Nanobody design against a bacterial polymerase nucleotidyl transferase domain

The surface covered by the binder was almost entirely helical, with charged and polar side chains lying among hydrophobic residues and glycines. It belonged to a bacterial polymerase nucleotidyl transferase domain-containing protein, of which this sequence may be a single domain.

Target: MKYIPIITKILKDYGVKEAAVFGSVARGEAKVGSDLDLLVTIPVGMGYLQYGGMKIELEEKLGVKVDLTEKNHIKPLLRSYIMQDLVHLSL

Starting nanobody (VHH): DVQLVESGGGLVQPGGSLRLSCAASESIFKDSAMAWYRQGPGEQRELVAVITSSGTPLYADSVKGRFTISRDNAKNMVYLLMSNLRPEDTAVYYCNRNEQKPWGQGTQVTVSS

A model of the two together, with the target as the first chain:
Amino acid sequence: MKYIPIITKILKDYGVKEAAVFGSVARGEAKVGSDLDLLVTIPVGMGYLQYGGMKIELEEKLGVKVDLTEKNHIKPLLRSYIMQDLVHLSL
Amino acid sequence: DVQLVESGGGLVQPGGSLRLSCAASESIFKDSAMAWYRQGPGEQRELVAVITSSGTPLYADSVKGRFTISRDNAKNMVYLLMSNLRPEDTAVYYCNRNEQKPWGQGTQVTVSS
């Protein structure tokens, strides 16, 4: 995945310490225009505005829609889908 | 370290306008989102506006429609145009990149009749 350095820089700038890619990008099945699915642990003290800014910054730098999933708010029905394909980021 | 200097604050009447400026080192500024924060008397510092590296603004609900964040990447400047100011906007205003230390000295905005 060619965007990992860009993703990593942005997440570090926002103080994210733990994150992974999942979904079609993690499985190597992504096509042009595919969403980027990220699992993130939200830093203590990050508010909604900063979270929204992080999402937009990712989308603008990568040119794709970004879906952020907070690790502690994974819906039970989706847990195994998310967890089976994680590509952990070095943060 | 990025050096951040805020300016443009002052005393204004309710309904008035001010433009705040933030000067930053050029090496980091153009690639990063930047933000304005404020801290009122006895309050925690709160984020009021964000601007992405490409210029997309986001605003806290309390200032949406009254404040405009902008940036001039060639000059390494971020601005906050504040219109229709209210007494509750009284605070020290800071610019920053994602709450990274050190903070600048800030610039005082006082809205008083």

All structures were computed, and the effect of each edit was judged from a predicted interface, with nothing measured. Residues are numbered sequentially along each chain, not by an antibody scheme. Each variant was made from the best design so far, called the parent. The first parent, the starting nanobody, could not be placed on the target with confidence.

Variant 1. A33K replaced a small alanine in the binder's CDR1, which had no dependable contacts, with a long, positive lysine. Once the edit was made, the predicted interaction was weakened. The variant had no reliable pose either, so no contact could explain the loss.

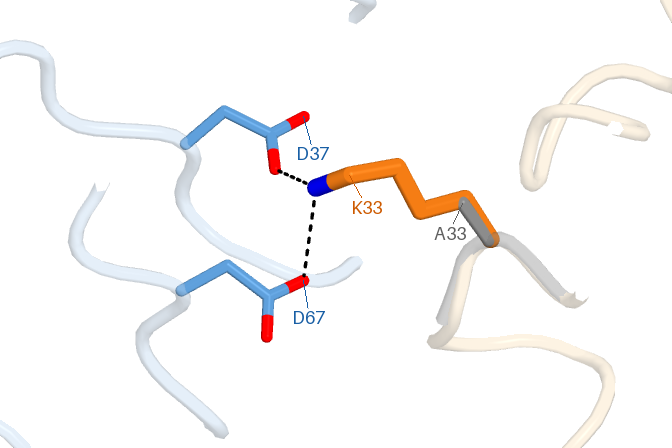
A33K near target D37 and D67, with the old binder laid onto the new pose, the old side chain gray, the new one orange and target residues blue. In every panel, a dashed line is a polar contact in that particular model; the text counts only contacts that most of the models share.

Variant 2. S32K put lysine at the neighboring CDR1 position, where the serine's partners were also unknown. Compared with the parent, it was predicted to reduce affinity. Placement remained uncertain, leaving the cause open, and the starting design stayed the parent.

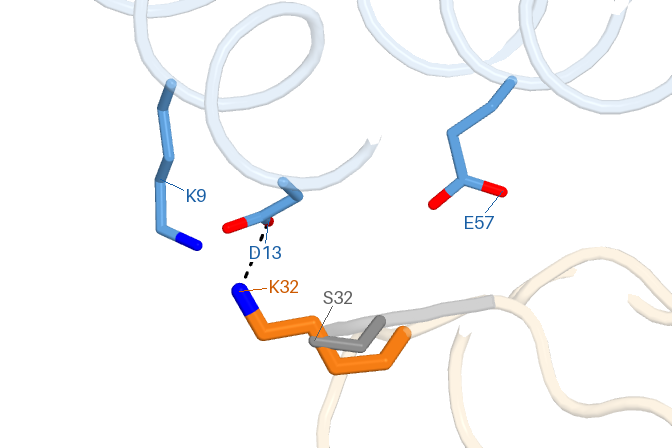
S32K with target K9, D13 and E57.

Variant 3. L58I exchanged a CDR2 leucine, as yet without assignable contacts, for its isomer, which branches closer to the backbone. Set against the parent, the variant was predicted to bind less well. With neither design reliably docked, the difference had no structural explanation.

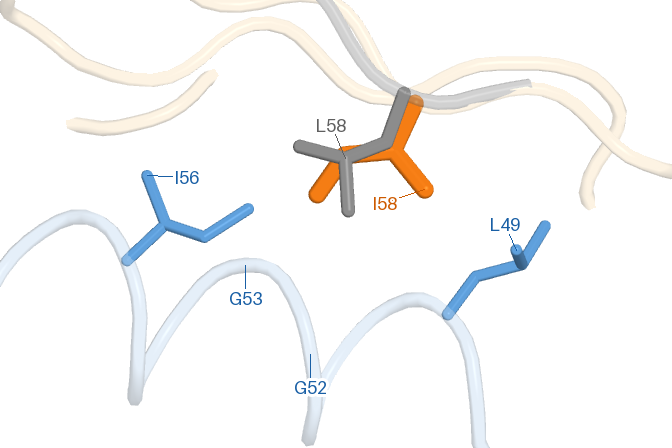
L58I with target L49, G52, G53 and I56.

Variant 4. S54K lengthened a CDR2 serine, likewise without established partners, to lysine. With this edit, the modelled interaction was strengthened. The binder now took a credible pose, with its K54 resting against target E60. A positive side chain plausibly suited this acidic stretch of helix, although the contact was packing and no salt bridge was seen. S54K was carried forward.

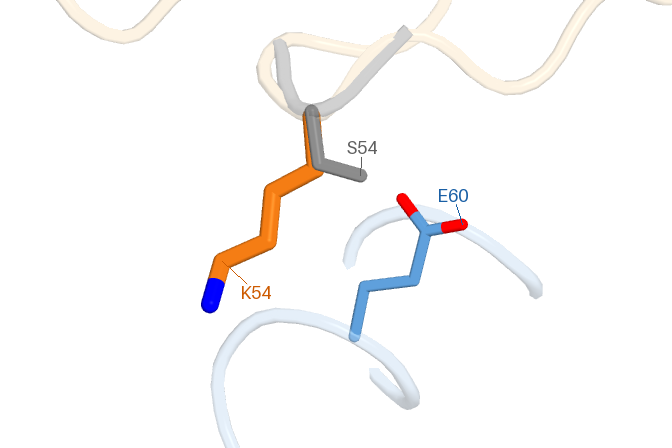
S54K with target E60.

Variant 5. Q100R changed a CDR3 glutamine that hydrogen-bonded to the backbone of target D13. Relative to the new parent, it was predicted to lower affinity. The arginine formed a salt bridge with D13, but the backbone bond was gone, as was a hydrogen bond between binder E99 and target Q50. An exposed ion pair gains little over being solvated, and this one perhaps did not repay the two lost bonds.

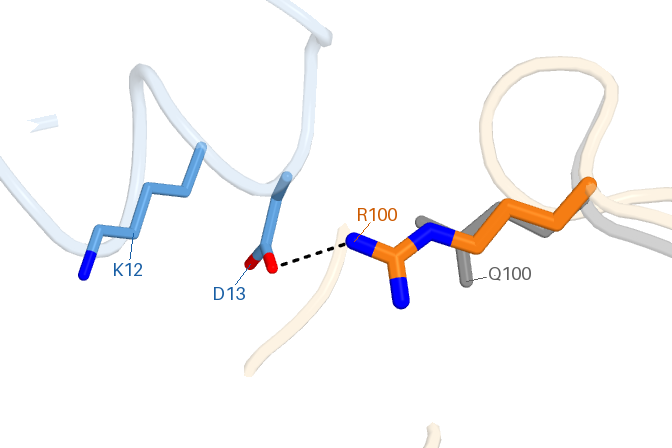
Q100R with target K12 and D13.

Variant 6. T56E replaced a CDR2 threonine that both packed against target I56 and hydrogen-bonded to target E60. Next to the parent, the variant's computed binding was far inferior, and it could no longer be placed reliably. Glutamate would have brought a negative charge beside E60 while removing a hydroxyl donor and a compact hydrophobic contact, any of which could have contributed.

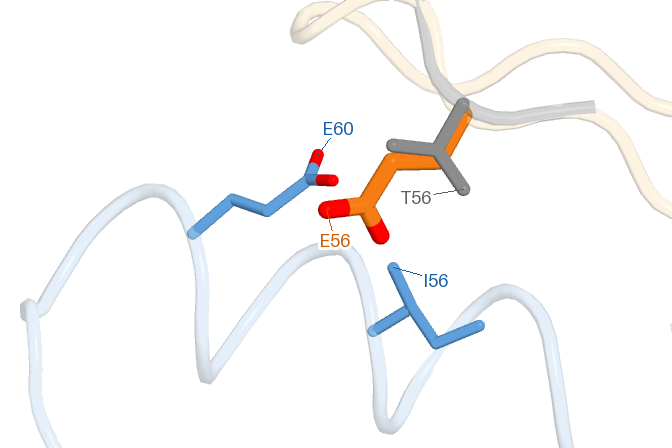
T56E laid onto the parent's pose, with target I56 and E60.

Variant 7. L58R altered the binder leucine that, in the parent's pose, lay across target L49, G52, G53 and I56. Once arginine was in place, the predicted interaction was severely undermined and the pose became uncertain. Glycines leave a shallow hollow on a helix, here flanked by aliphatic side chains. A long, charged residue probably fitted it poorly and found no partner there for its charge.

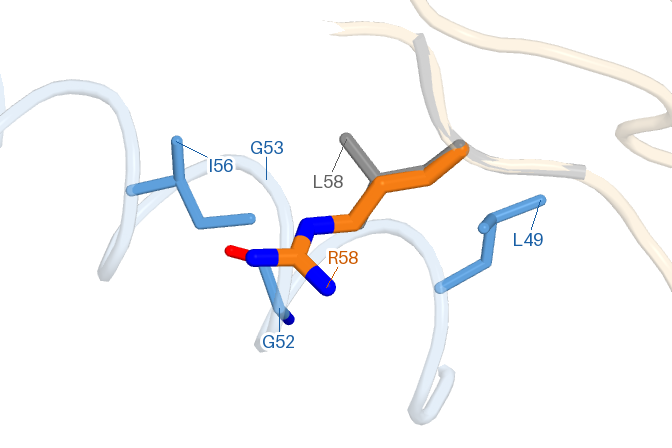
L58R laid onto the parent's pose, with target L49, G52, G53 and I56.

Variant 8. S53T added a methyl group to a CDR2 serine that hydrogen-bonded to target E57 and K61 and also made a backbone hydrogen bond to E57. Compared with the parent, the edit was expected to reduce affinity. No dependable pose remained. Threonine kept the hydroxyl, so the likely difficulty was its branch, which could have crowded the site or turned the hydroxyl from its partners.

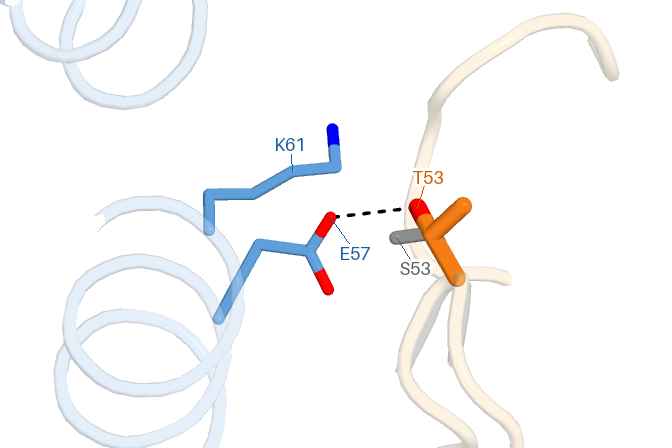
S53T with target E57 and K61.

Variant 9. V50I extended by one carbon a CDR2 valine that contacted target L49. Set against the parent, the variant was predicted to be the superior binder. The isoleucine kept the L49 contact and also reached target Q50, suggesting that it filled spare room while preserving the branched, hydrophobic character of the position. V50I joined S54K in the parent.

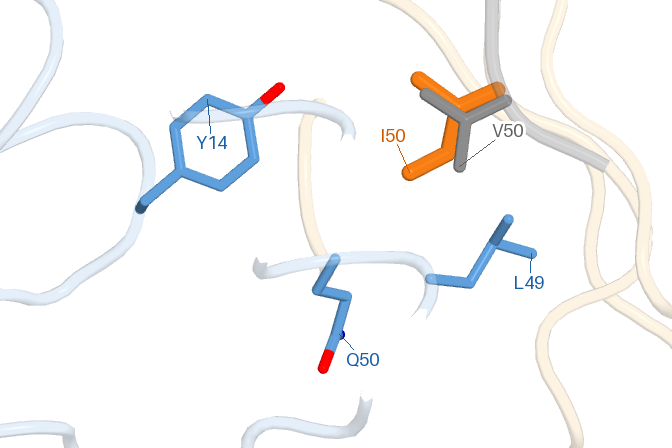
V50I with target Y14, L49 and Q50.

Variant 10. L58Y put an aromatic ring in place of the binder leucine covering target L49, G52, G53 and I56. With tyrosine there, the modelled interaction was greatly weakened, and the binder lost its defined placement. The rigid ring was probably too large for the hollow. Together with L58R, this suggested a limit on size as well as on polarity.

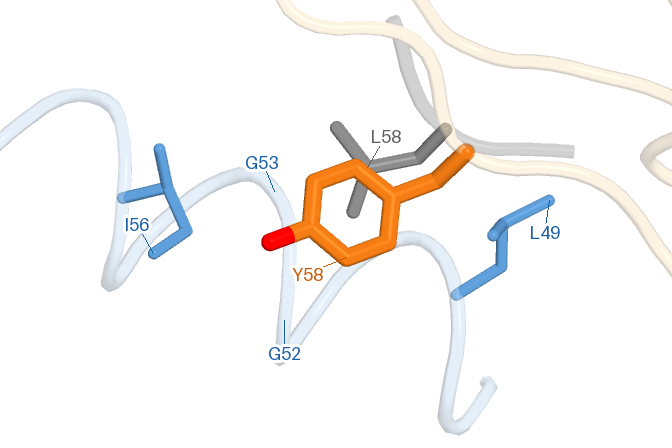
L58Y with target L49, G52, G53 and I56.

Variant 11. L58I was made again, now in a parent whose leucine had modelled contacts with those same four target residues. It was predicted to lower affinity relative to that parent. The isoleucine still touched target L49 and I56 but no longer reached G52 or G53. Since size and hydrophobicity were essentially unchanged, shape was the likely cause: leucine's more distant branch seemed to reach the floor of the hollow.

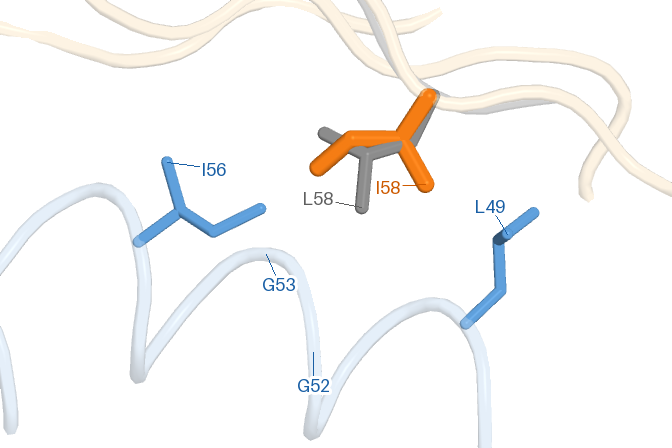
L58I with target L49, G52, G53 and I56.

Variant 12. T52A trimmed a CDR2 threonine that packed against target I56 and hydrogen-bonded to target E60. Against the parent, the variant's predicted binding was inferior. Alanine only rested against E60, and the surrounding contacts shifted. Binder K54 and T56 gained backbone hydrogen bonds to E60, and binder I50 reached target G53. Meanwhile, binder L58 lost G53, and binder D31 lost its backbone hydrogen bond to target K9. The new contacts apparently did not make up for those given up.

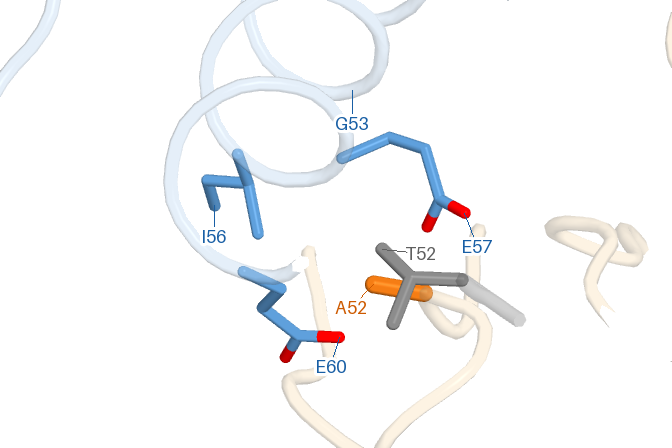
T52A with target G53, I56, E57 and E60.

Variant 13. Y59R replaced a CDR2 tyrosine that only grazed target L49. Once the edit was made, the computed interaction was weakened. The arginine's contact with L49 was just as marginal, so the interface contacts did not account for the result.

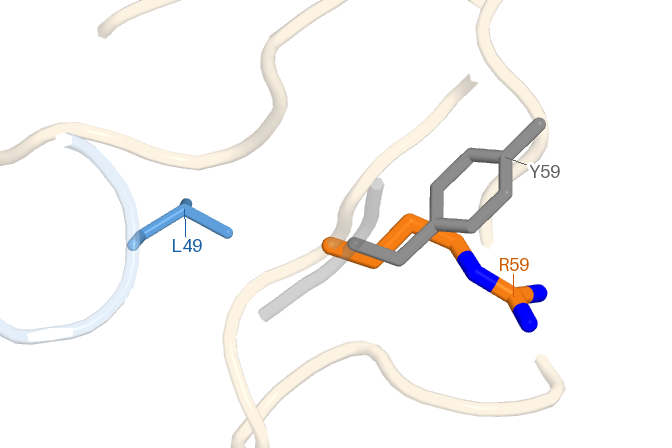
Y59R with target L49.

Variant 14. I50D put aspartate where the binder's isoleucine lay against target L49 and Q50. Compared with the parent, it was predicted to reduce affinity sharply, and no trustworthy pose was found. Holding a carboxylate against a leucine would cost hydration with little in return. The order of isoleucine, then valine, then aspartate fitted a site that rewarded hydrophobic filling.

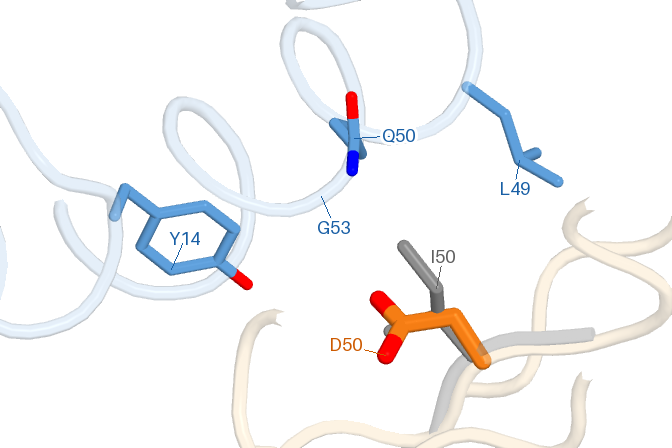
I50D laid onto the parent's pose, with target Y14, L49, Q50 and G53.

Variant 15. E99F exchanged a CDR3 glutamate, hydrogen-bonded to target Q50, for phenylalanine. Set against the parent, the variant was predicted to bind better. The ring packed against target Y14 and Q50, while binder N98 lost its contact with Y14 and binder D31 lost a backbone hydrogen bond to target K61. Burying an aromatic surface beside the tyrosine probably outweighed these losses and that of the glutamate's bond. E99F became part of the parent.

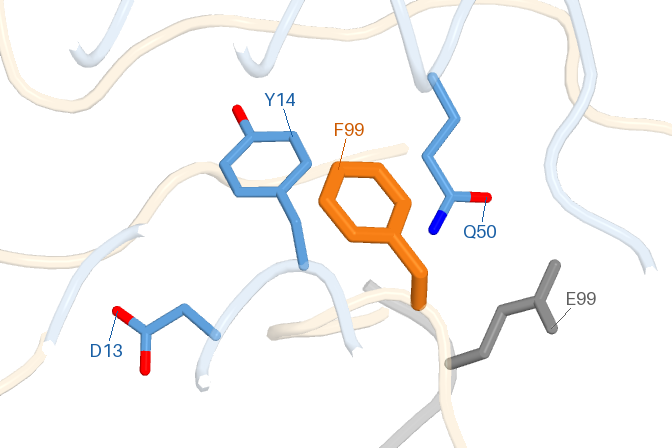
E99F with target D13, Y14 and Q50.

Variant 16. K101L made a hydrophobic residue of a CDR3 lysine that had no consistent contact with the target. With this edit, the predicted interaction was undermined. The leucine found no steady partner either, and although binder N98 regained target Y14, the contacts left the decline unexplained.

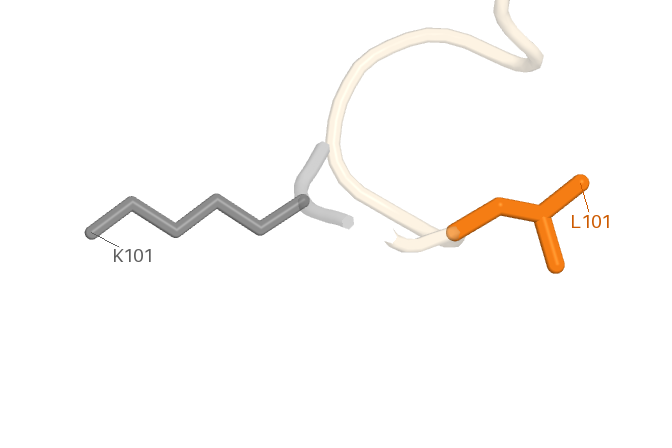
K101L with the old binder laid onto the new pose and no target residue close enough to draw.

Variant 17. T56I swapped the hydroxyl of binder T56, the threonine touching target I56 and hydrogen-bonding to target E60, for an ethyl group. Relative to the parent, it was expected to reduce affinity greatly. The pose again became unreliable. Isoleucine kept the branching and added no charge, so repulsion could not explain both this result and T56E. Both edits removed the hydroxyl and added bulk, pointing to a need for a small hydrogen-bond donor.

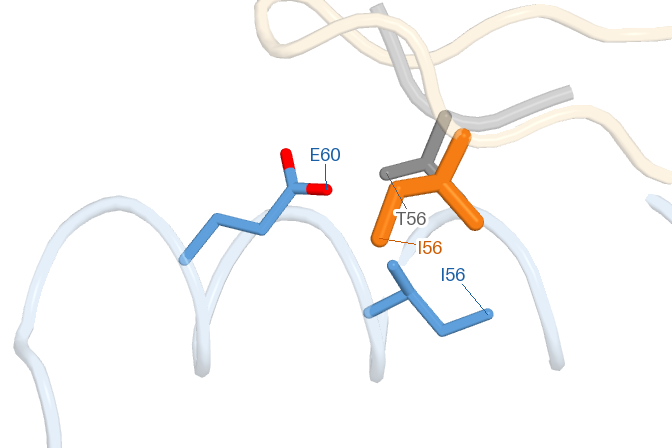
T56I with target I56 and E60.

Variant 18. S32D placed a negative charge on a CDR1 position whose serine just brushed target K9 and D13. In predicted binding, the variant was about level with the parent. The aspartate formed a salt bridge with K9 but also sat near the like charge of D13, and binder N98 gained a hydrogen bond to D13. Attraction and repulsion may have roughly cancelled. The edit was not kept.

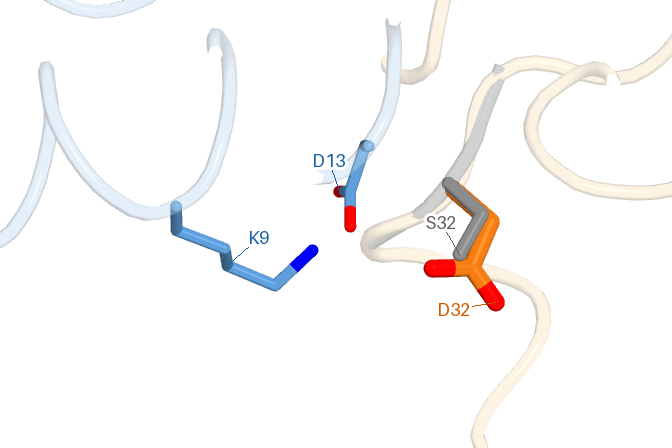
S32D with target K9 and D13.

Variant 19. N98S shortened a CDR3 asparagine that rested against target D13. Once the edit was made, the modelled interaction was essentially preserved. Serine made the same contact, suggesting that the amide was not needed. The parent stayed as it was.

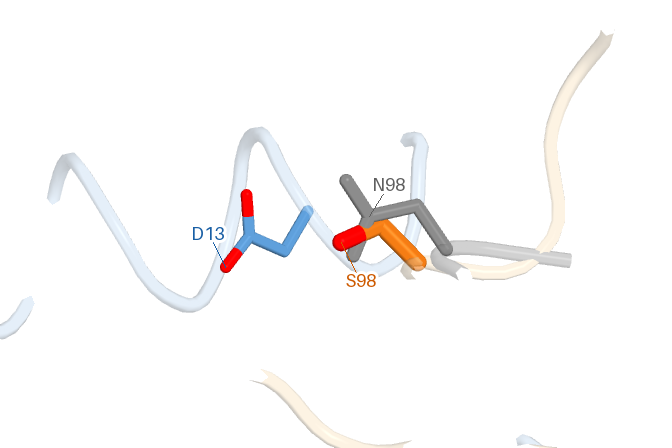
N98S with target D13.

The best design overall was variant 15, carrying V50I/S54K/E99F. It was predicted to bind far better than the starting nanobody, although its modelled interface was only moderately confident.

Final sequence: DVQLVESGGGLVQPGGSLRLSCAASESIFKDSAMAWYRQGPGEQRELVAIITSKGTPLYADSVKGRFTISRDNAKNMVYLLMSNLRPEDTAVYYCNRNFQKPWGQGTQVTVSS

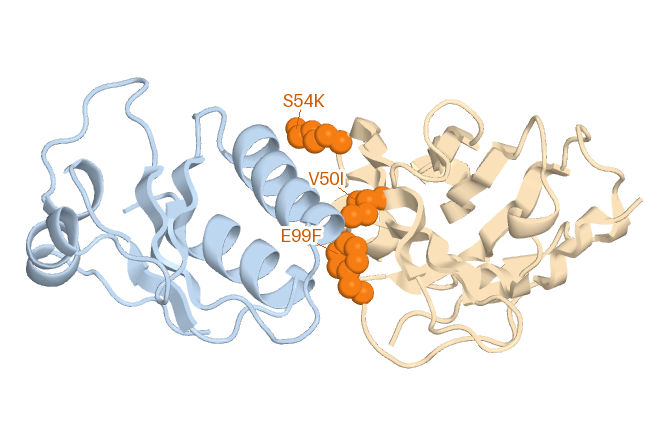
The whole final complex, with the target pale blue, the binder pale orange and the side chains that differ from the start shown as orange spheres.

The predictions favored an interface carried mainly by CDR2, with closely fitted aliphatic residues on the target's hydrophobic patch. Leucine at binder position 58 covered target L49, G52, G53 and I56 and outperformed every replacement tried. Isoleucine was preferred at binder position 50, against target L49, though its contact with target Q50 did not persist in the final model. Framework L47 also lay on L49 and Q50, but was never varied.

Along the target's charged edge, the predictions favored small hydroxyl residues. Binder T52 and T56 each combined packing on target I56 with a hydrogen bond to target E60, and binder S53 bonded to target E57 and K61. Beside them, lysine was preferred to serine at binder position 54, resting on E60 and K61. In CDR3, phenylalanine at position 99 was favored against target Y14 and Q50, with binder A33 also touching Y14 and binder D31 making a backbone hydrogen bond to target K9. Binder position 98 accepted asparagine or serine, and position 32 serine or aspartate.

The predictions argued against charge on the hydrophobic patch, extra bulk or altered branching at binder position 58, and losing or crowding the hydroxyls at 52, 53 and 56. They also favored leaving binder Y59 and K101 alone, despite their scant contacts. New salt bridges to target K9 or D13 brought no predicted gain, whereas all three retained edits added packing against the target.